# Design review: a nanobody against a Clostridium botulinum CHAP domain

The target is a CHAP domain-containing protein from Clostridium botulinum, and the binder is a 123-residue nanobody. All structures and binding outcomes here are computed predictions, not measurements.

Target sequence: MNKRRGLIQYRNGENEKPKVDDLLVFTDTEFGHVVIVTEVGDDYIEVIQQNMGSSSRDKFTLKYKNKKYFIGGKRSPAGWLRKANYN

Starting design: QVQLQESGGGLVQAGGSLRLSCTASGRTDSILAMGWFRQAPGKEREFVATVIWDLGNTDYADSVKGRFTISRDNAKNTVYLQMNSLKPEDTAVYYCAARDVSNRSGNLEEFYWGQGTQVTVSS

Here is the predicted structure of the unmutated complex.
């Protein structure tokens, strides 16, 4: 767990399940693209994303295999970021 | 709230190398990505290289792949651009850029920008 920043990083395909309010980070665009997790189902993730003054929802697959969690579908994020909560 | 300070620009012969540095200060605890754009006179500002701060993934413009390498030093809040095999067409003002996670749309107007450092490659 990275305590030096206000964000904790988790890589796609590791053992931490994504949670509501996590930021999925996609690295297939220049300075990254981020979307916010709004729902975590058994085999899916729903998100909301911002596009120049508008919002849209999207859906990704969630798989659990060998004690690891994978978000995929049309795109795969590199990982997700979570606000550190040490209050 | 984030200040970016570039250094390392200058004049170099074609085939030479330069290393640019950019240090971030201020409220840096939620920076998503840092990297470089460049702008030649009369042209649009163009993407050069980026690193996703926490995850370490990098990306490059096709025109610089294999010649430029971006790296980061998290302890110093600094990114570096190692520019090798420089060509006259690499001549531009190089701008350090940082994107905070709060910039959800990726709007370049919400990026933090340095003042720029001139790189001039002569033949």
């Amino acid at each position: 767990m990275n305590k030096r920043r206000g964000l904790i990083q988790y890589r796609n395909g590791e053992n931490e399940k994504p949670k509501v309010d996590d930021l999925l980070v996609f690295t297939d665009t220049e300075f990254g693209h981020v979307v916010i997790v709004t729902e975590v189902g058994d085999d899916y993730i729903e998100v909301i994303q911002q596009n120049m003054g508008s919002s849209s929802r999207d859906k990704f697959t969630l798989k659990y295999k060998n004690k690891k969690y994978f978000i995929g579908g049309k795109r795969s994020p590199a990982g997700w970021l979570r606000k550190a909560n040490y209050n | 709230q984030v200040q970016l300070q570039e250094s390392g620009g200058g004049l170099v012969q074609a085939g030479g190398s330069l290393r640019l540095s950019c240090t971030a200060s201020g409220r840096t605890d939620s920076i998503l990505a840092m990297g470089w754009f460049r702008q030649a006179p009369g042209k649009e500002r163009e993407f050069v290289a980026t690193v996703i701060w926490d995850l370490g993934n990098t990306d490059y413009a096709d025109s610089v792949k294999g010649r430029f390498t971006i790296s980061r030093d998290n302890a110093k809040n600094t990114v570096y651009l190692q520019m090798n095999s420089l060509k006259p067409e690499d001549t531009a003002v190089y701008y350090c850029a940082a994107r905070d996670v709060s910039n959800r749309s990726g709007n370049l107007e919400e990026f933090y920008w340095g003042q720029g450092t001139q790189v001039t490659v002569s033949s």

Numbering is sequential along each chain, not by an antibody scheme. Edited positions always belong to the binder, and the residues they contact to the target.

The starting design surrounds the target's loop residue F31 with its own A33, F37, F47, T50, A97, R99 and F111. The CDR1 backbone hydrogen-bonds to target R5 and G6. CDR2 lies across target Q9, V25, T27 and A78, while CDR3 reaches target L23, I36 and Q50. Each mutant is built on and compared with the template, the best design so far.

## Around target F31

The first mutant changes S to L at position 30, I to T at 31, I to A at 52 and R to S at 99. In the template, S30 grazes target R5 and L7, the I31 backbone bonds to R5, I52 meets T27, and R99 lies against F31, hydrogen-bonding to the F31 and G32 backbone. What these edits do to predicted binding is weaken it. No reliable pose emerges, though losing the long side chain at 99 may contribute.

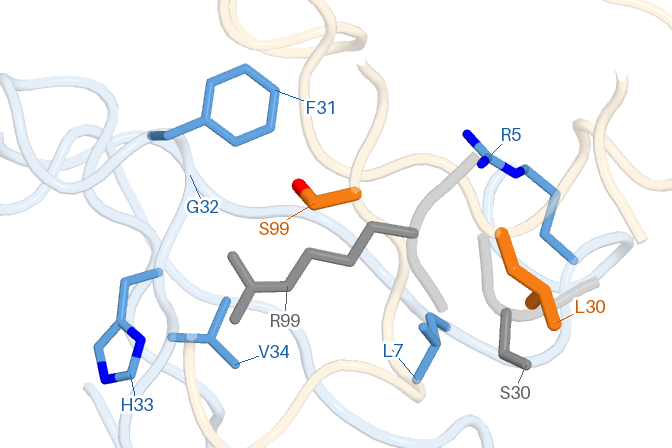
R to S at 99 and S to L at 30 near target R5, F31 and G32, with old side chains gray, new ones orange and target residues blue. Dashes in these pictures mark polar contacts in a single prediction; a bond that most other predictions lack is treated as absent in the text.

Next come T to L at position 28, S to A at 30, R to Y at 99 and S to R at 105. T28 and S30 sit by target R5, R99 by F31 and S105 by Q50. The predicted call: reduced binding. The binder cannot be placed with confidence, so the cause stays open.

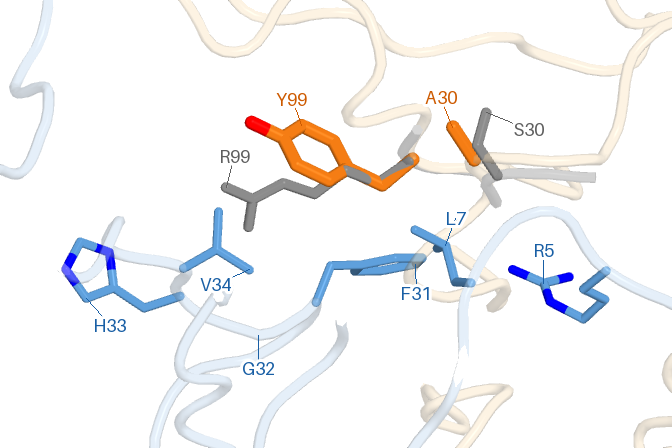
R to Y at 99 and S to A at 30, laid onto the template's pose near target R5 and F31.

T to E at position 50 is paired with R to K at 99. Both old residues touch target F31, and T50 also hydrogen-bonds to the E30 backbone. Evaluated for predicted binding, the pair is unfavorable. Changing two of this loop's hydrogen-bond partners may unsettle it in this template, but no dependable pose confirms that.

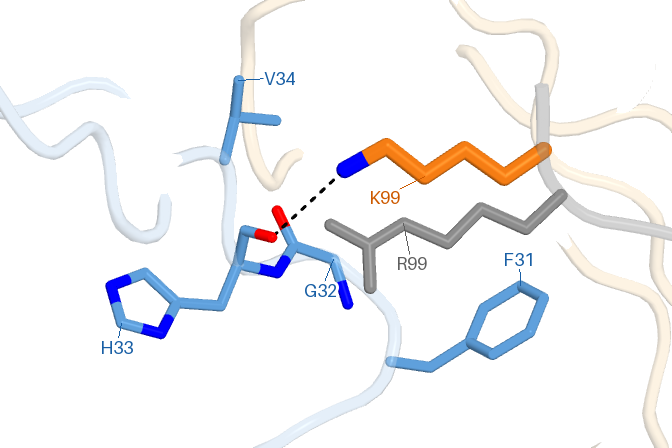
R to K at 99 beside target F31 and G32.

## The target's R5 edge and F31 loop

This mutant takes T to R at position 28, G to L at 56 and N to K at 57. The T28 backbone bonds to target R5, G56 has no regular partner, and N57 rests on T27. My read of the prediction: probably no real difference in affinity. K57 still meets T27, while several polar links to R5 and G6 disappear. Those links may be dispensable, or offset by new packing at target G6, F31 and G32.

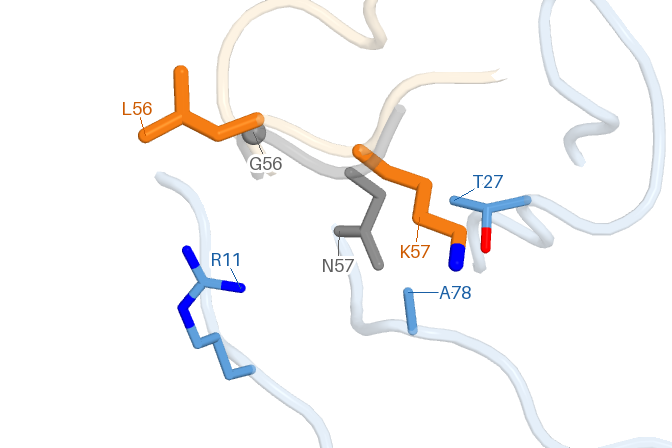
N to K at 57 and G to L at 56 near target R11, T27 and A78.

I to W at position 31 and R to W at 99 replace residues that bond to target R5 and the F31 loop, respectively. For this mutant, the modelled interface binds worse. Its pose is uncertain, so crowding by the large indole rings is only a possibility.

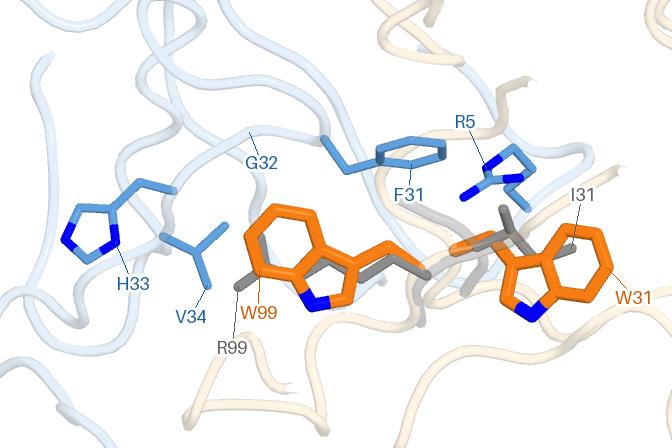
R to W at 99 and I to W at 31, laid onto the template's pose near target R5 and F31.

D to S at position 29 and D to N at 54 remove two negative charges. The D29 backbone bonds to target R5 and G6, while D54 forms a salt bridge with R5 and contacts Q9. This binder is expected to bind about as avidly as the template. N54 keeps the Q9 contacts, but the salt bridge and CDR1's bonds to R5 go, again suggesting that they add little.

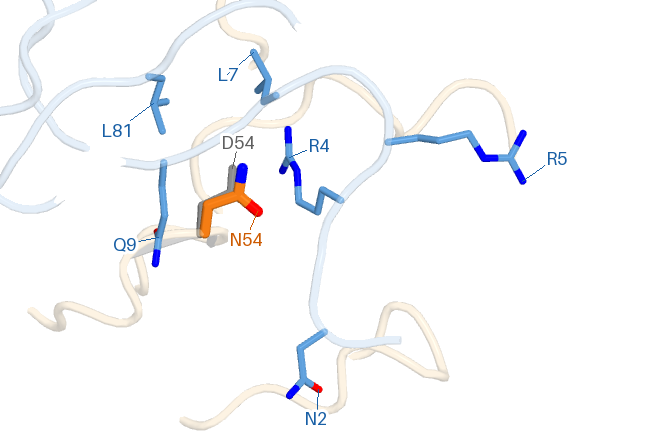
D to N at 54 near target R5 and Q9.

T to G at position 50 and F to S at 111 shrink two side chains that flank target F31. The predicted effect is to weaken binding. No trustworthy pose results, but a plausible reason is that the target's ring loses nonpolar cover.

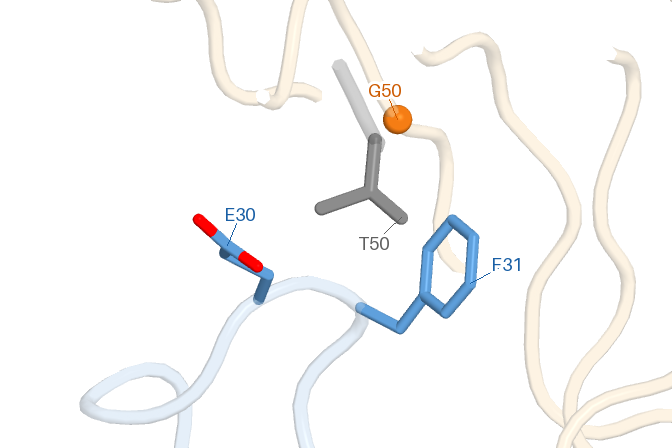
T to G at 50 beside target E30 and F31.

## The target's strands and their borders

I to V at position 52 comes with R to M at 104. I52 touches target T27, and R104 lies on I36 and Q50. The predicted call: essentially no change in binding. V52 keeps T27, and M104 spreads over V34, V35, I36 and Q50, while contacts with G6 and L7 lapse elsewhere. Position 104 apparently does not need a charge.

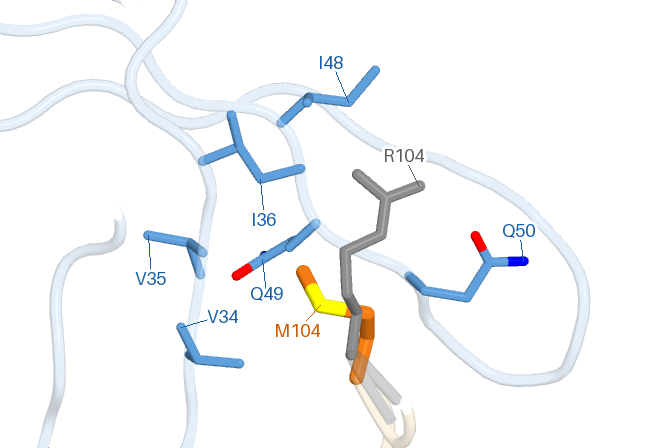
R to M at 104 against target V34, I36 and Q50.

The next edits are D to Q at position 29, L to K at 32, L to Y at 55 and N to H at 57. D29 bonds to target R5 and G6, L32 covers V25 and V34, L55 covers V25 and A78, and N57 meets T27. The computed verdict is strongly unfavorable. There is no credible pose to inspect, though placing a charged lysine against two valines is a reasonable suspect.

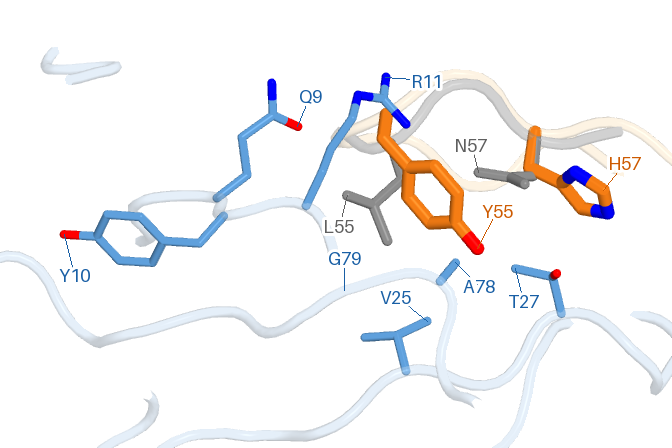
L to Y at 55 and N to H at 57, laid onto the template's pose near target V25, T27 and A78.

A to V at position 33 and S to L at 105 enlarge residues touching target F31 and Q50, respectively. I read the prediction as a probable loss in affinity. With the pose unresolved, contacts cannot explain it, and the starting design remains the template.

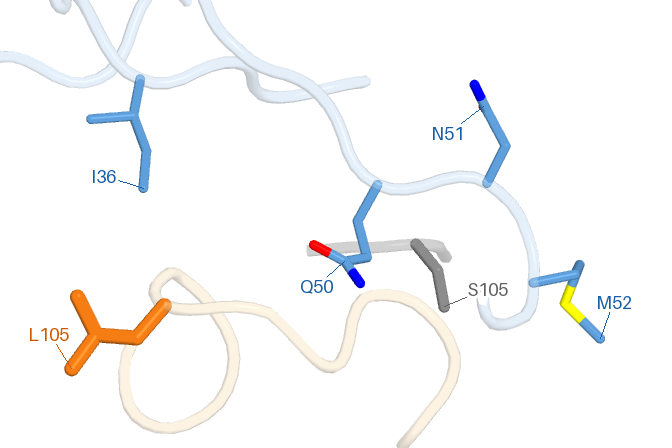
S to L at 105, laid onto the template's pose near target Q50 and M52.

L to F at position 55 joins R to F at 104. L55 touches target V25 and A78 and bonds through its backbone to Q9 and R11; R104 meets I36 and Q50. For this mutant, the modelled interface binds better. F55 loses those bonds but covers Q9, V25, T27, A78, G79 and L81, and F104 sits on V34 and I36. Aromatic rings likely suit these largely nonpolar patches, although neither edit is isolated. Both enter the template.

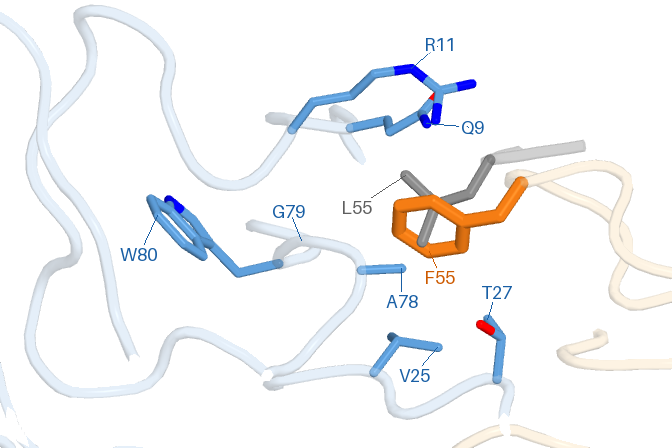
L to F at 55 among target Q9, V25, T27 and A78.

D to L at position 54 accompanies R to K at 99. D54 now touches target L81 and bonds through its backbone to Q9, while R99 still holds F31 and G32. This binder is expected to bind more avidly than the template. L54 keeps the Q9 bond, and K99 keeps the F31 packing and G32 bond. Binder V101 and L108 gain contact with target V34 as binder L32 leaves it, so the benefit may be indirect. Both edits are carried forward.

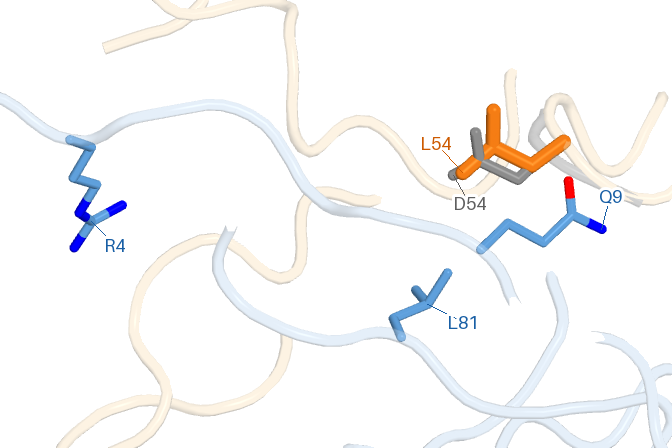
D to L at 54 near target R4, Q9 and L81.

This mutant changes L to F at position 32, A to L at 33, T to S at 50 and F to H at 104. L32 touches target G32, A33 and T50 flank F31, and F104 currently lacks a stable partner. What the edits do to predicted binding is weaken it. F32 reaches V25, V34 and L81, and L33 stays on F31, but S50 lacks threonine's bond to E30 and binder I52 leaves F31. A disturbed fit around that ring may outweigh the added packing.

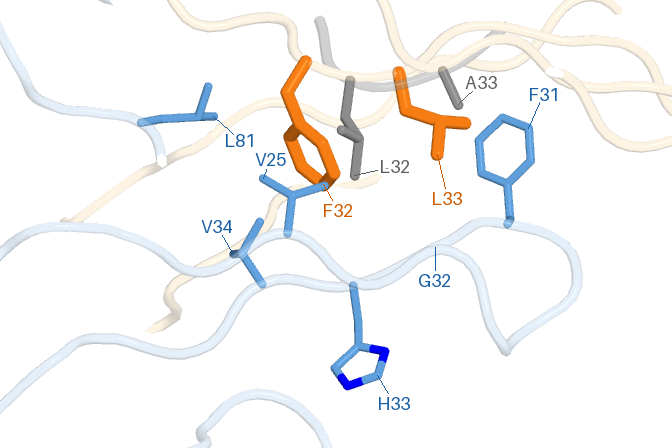
L to F at 32 and A to L at 33 near target V25, F31 and V34.

## CDR2 and CDR3 across the target face

Here the edits are F to W at position 55, N to H at 57 and S to Y at 102. F55 covers the patch around target V25 and A78, N57 meets T27, and S102 has no lasting contact. The predicted call: enhanced binding. W55 keeps the patch and hydrogen-bonds to the A78 backbone, H57 bonds to the T27 backbone, and Y102 reaches L23. Each addition could help, and all three join the template.

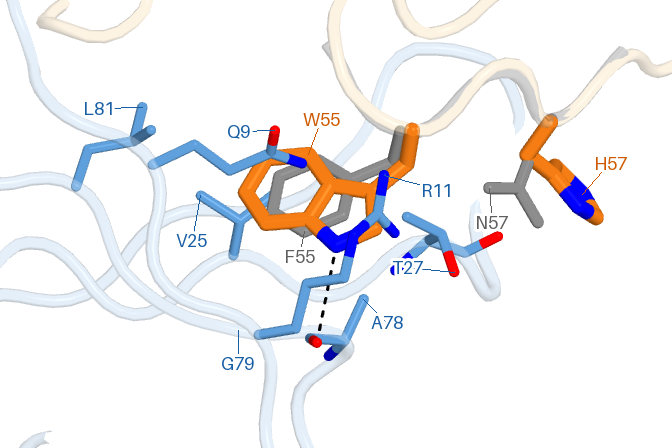
F to W at 55 and N to H at 57 near target V25, T27 and A78.

Next are L to A at position 54, Y to H at 102, S to K at 105 and F to M at 111. L54 contacts target Q9, Y102 meets L23, S105 skims Q50 to M52, and F111 flanks F31. Evaluated for predicted binding, the set is unfavorable. M111 still touches F31, but A54 loses the Q9 hydrogen bond, H102 and K105 find no stable partner, and binder W55 loses its A78 bond. Several modest losses probably add up.

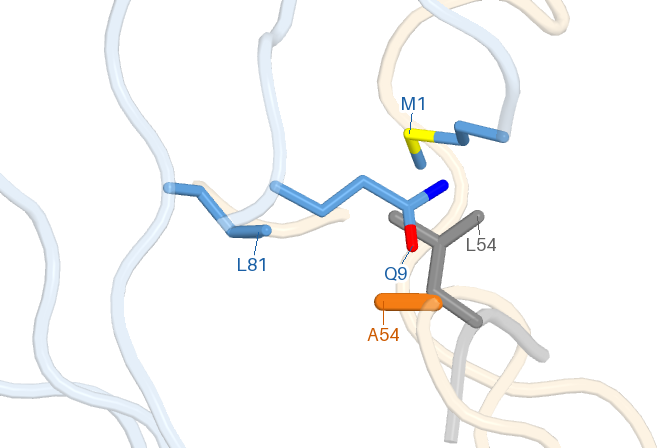
L to A at 54 near target Q9 and L81.

Another mutant takes T to K at position 50, I to T at 52, W to L at 55 and K to L at 99. T50, I52 and K99 all touch target F31, and W55 covers the A78 patch. My read of the prediction: probably a large loss in affinity. No pose is dependable, but disturbing both regions at once may be responsible.

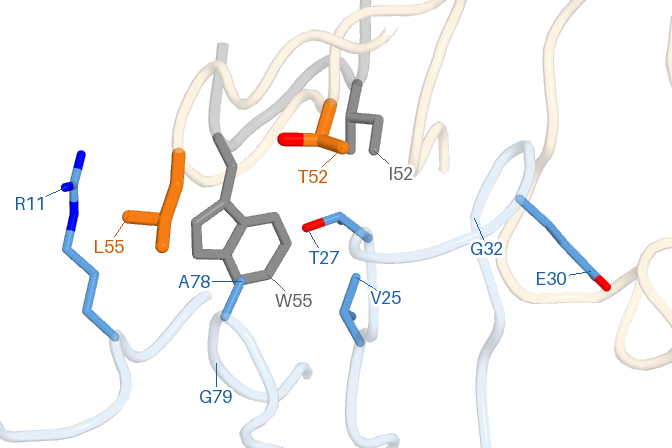
W to L at 55 and I to T at 52 near target V25, T27 and A78.

T to E at position 50 comes with W to F at 55, G to P at 106 and L to R at 108. T50 bonds to the target's E30 backbone and W55 to that of A78, while G106 and L108 have no regular contacts. For this mutant, the modelled interface binds better, and the pose shifts. E50 bonds to the F31 backbone, R108 forms a salt bridge with E30, F55 moves to Q9, Y10 and R11, and P106 stays free. Binder W53 gains target L7 and Q9. The new pose and added positive charge may accommodate E50, which earlier appeared in a weaker-ranked mutant. All four edits are kept.

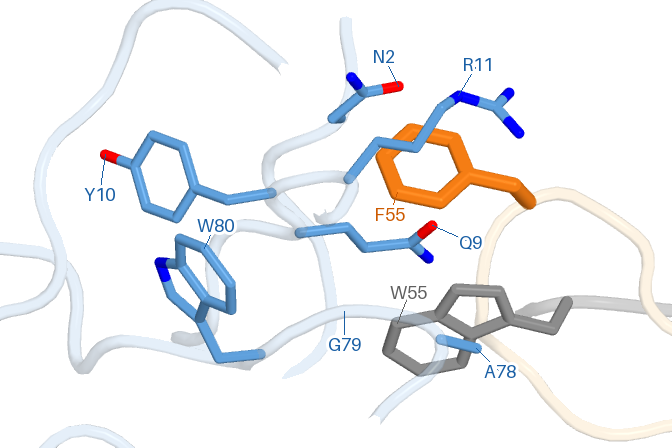
W to F at 55 near target Q9, Y10 and R11.

D to P at position 29 is paired with L to S at 54. The D29 backbone bonds to target R5, and L54 now occupies the V25, A78 and G79 patch. This binder is expected to bind far less avidly than the template. Both new residues only brush the target, and binder W53 loses L7, Q9 and L81 as F55 returns to the patch. Serine is probably too small and polar to replace leucine here, though proline may also distort CDR1.

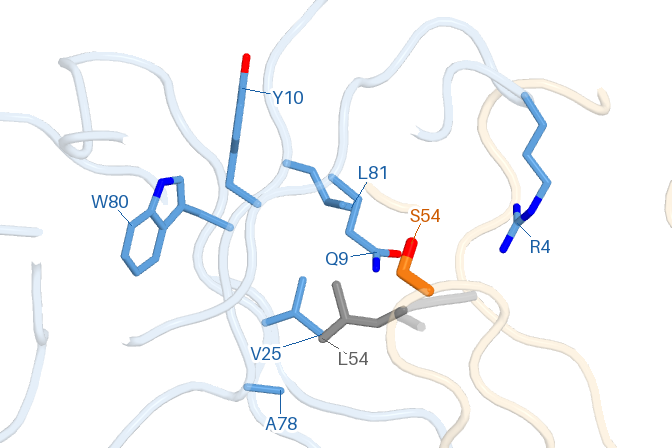
L to S at 54 near target Q9, V25 and A78.

I to F at position 52 comes with F to T at 55. I52 touches target T27 and F31, and F55 lies along Q9 to R11. The predicted effect is to weaken binding greatly. F52 keeps its neighbours and adds G32, but T55 hardly reaches R11, and binder W53 again loses L7, Q9 and L81. The ring at 55 may help seat CDR2, although added bulk at 52 could also displace it.

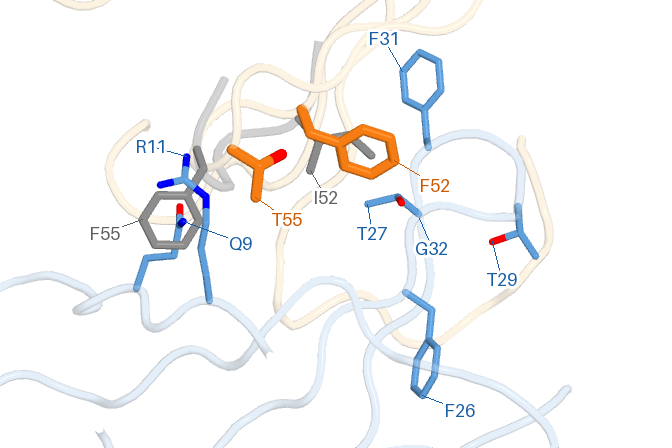
I to F at 52 and F to T at 55 near target R11, T27 and F31.

## The whole interface

The best design is the template that introduces E50 and R108. Its predicted binding is far better than the starting design's, and its interface is modelled with confidence. Relative to the start, it carries E50, L54, F55, H57, K99, Y102, F104, P106 and R108.

Final design: QVQLQESGGGLVQAGGSLRLSCTASGRTDSILAMGWFRQAPGKEREFVAEVIWLFGHTDYADSVKGRFTISRDNAKNTVYLQMNSLKPEDTAVYYCAAKDVYNFSPNREEFYWGQGTQVTVSS

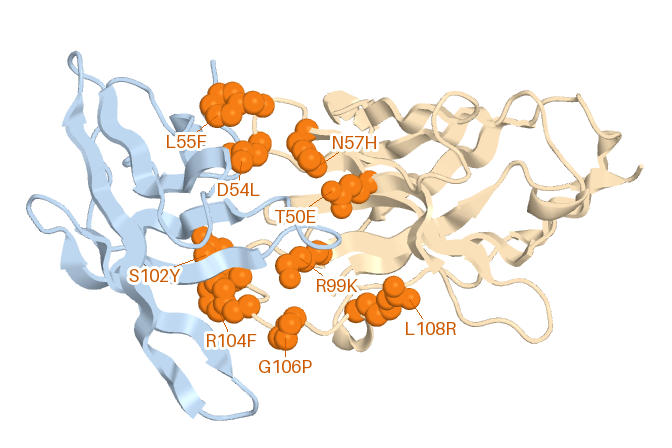
The final complex, with the target pale blue, the binder pale orange and side chains that differ from the start as orange spheres.

The predictions favor enclosing target F31 with binder F37, F47, I52 and F111, alongside small A33 and A97. Binder position 99 appears to need a long, positive side chain, R or K, that lies against the ring and bonds to the loop's backbone. At binder position 50 they accept T, or E in the shifted pose where R108 pairs with target E30.

They also favor large hydrophobic residues at binder positions 53 to 55, with one covering target V25 and A78 and an aromatic ring at 55. In CDR3, Y102 and F104 suit the nonpolar surface of target L23, V34 and I36. Polar links to target R5 seem more negotiable.

Because every mutant combines edits, these preferences are inferences. With that caution, the predictions argue against replacing the binder's basic residue at 99, stripping side chains from around target F31, enlarging binder A33, charging binder L32, or putting small polar residues at binder positions 54 and 55.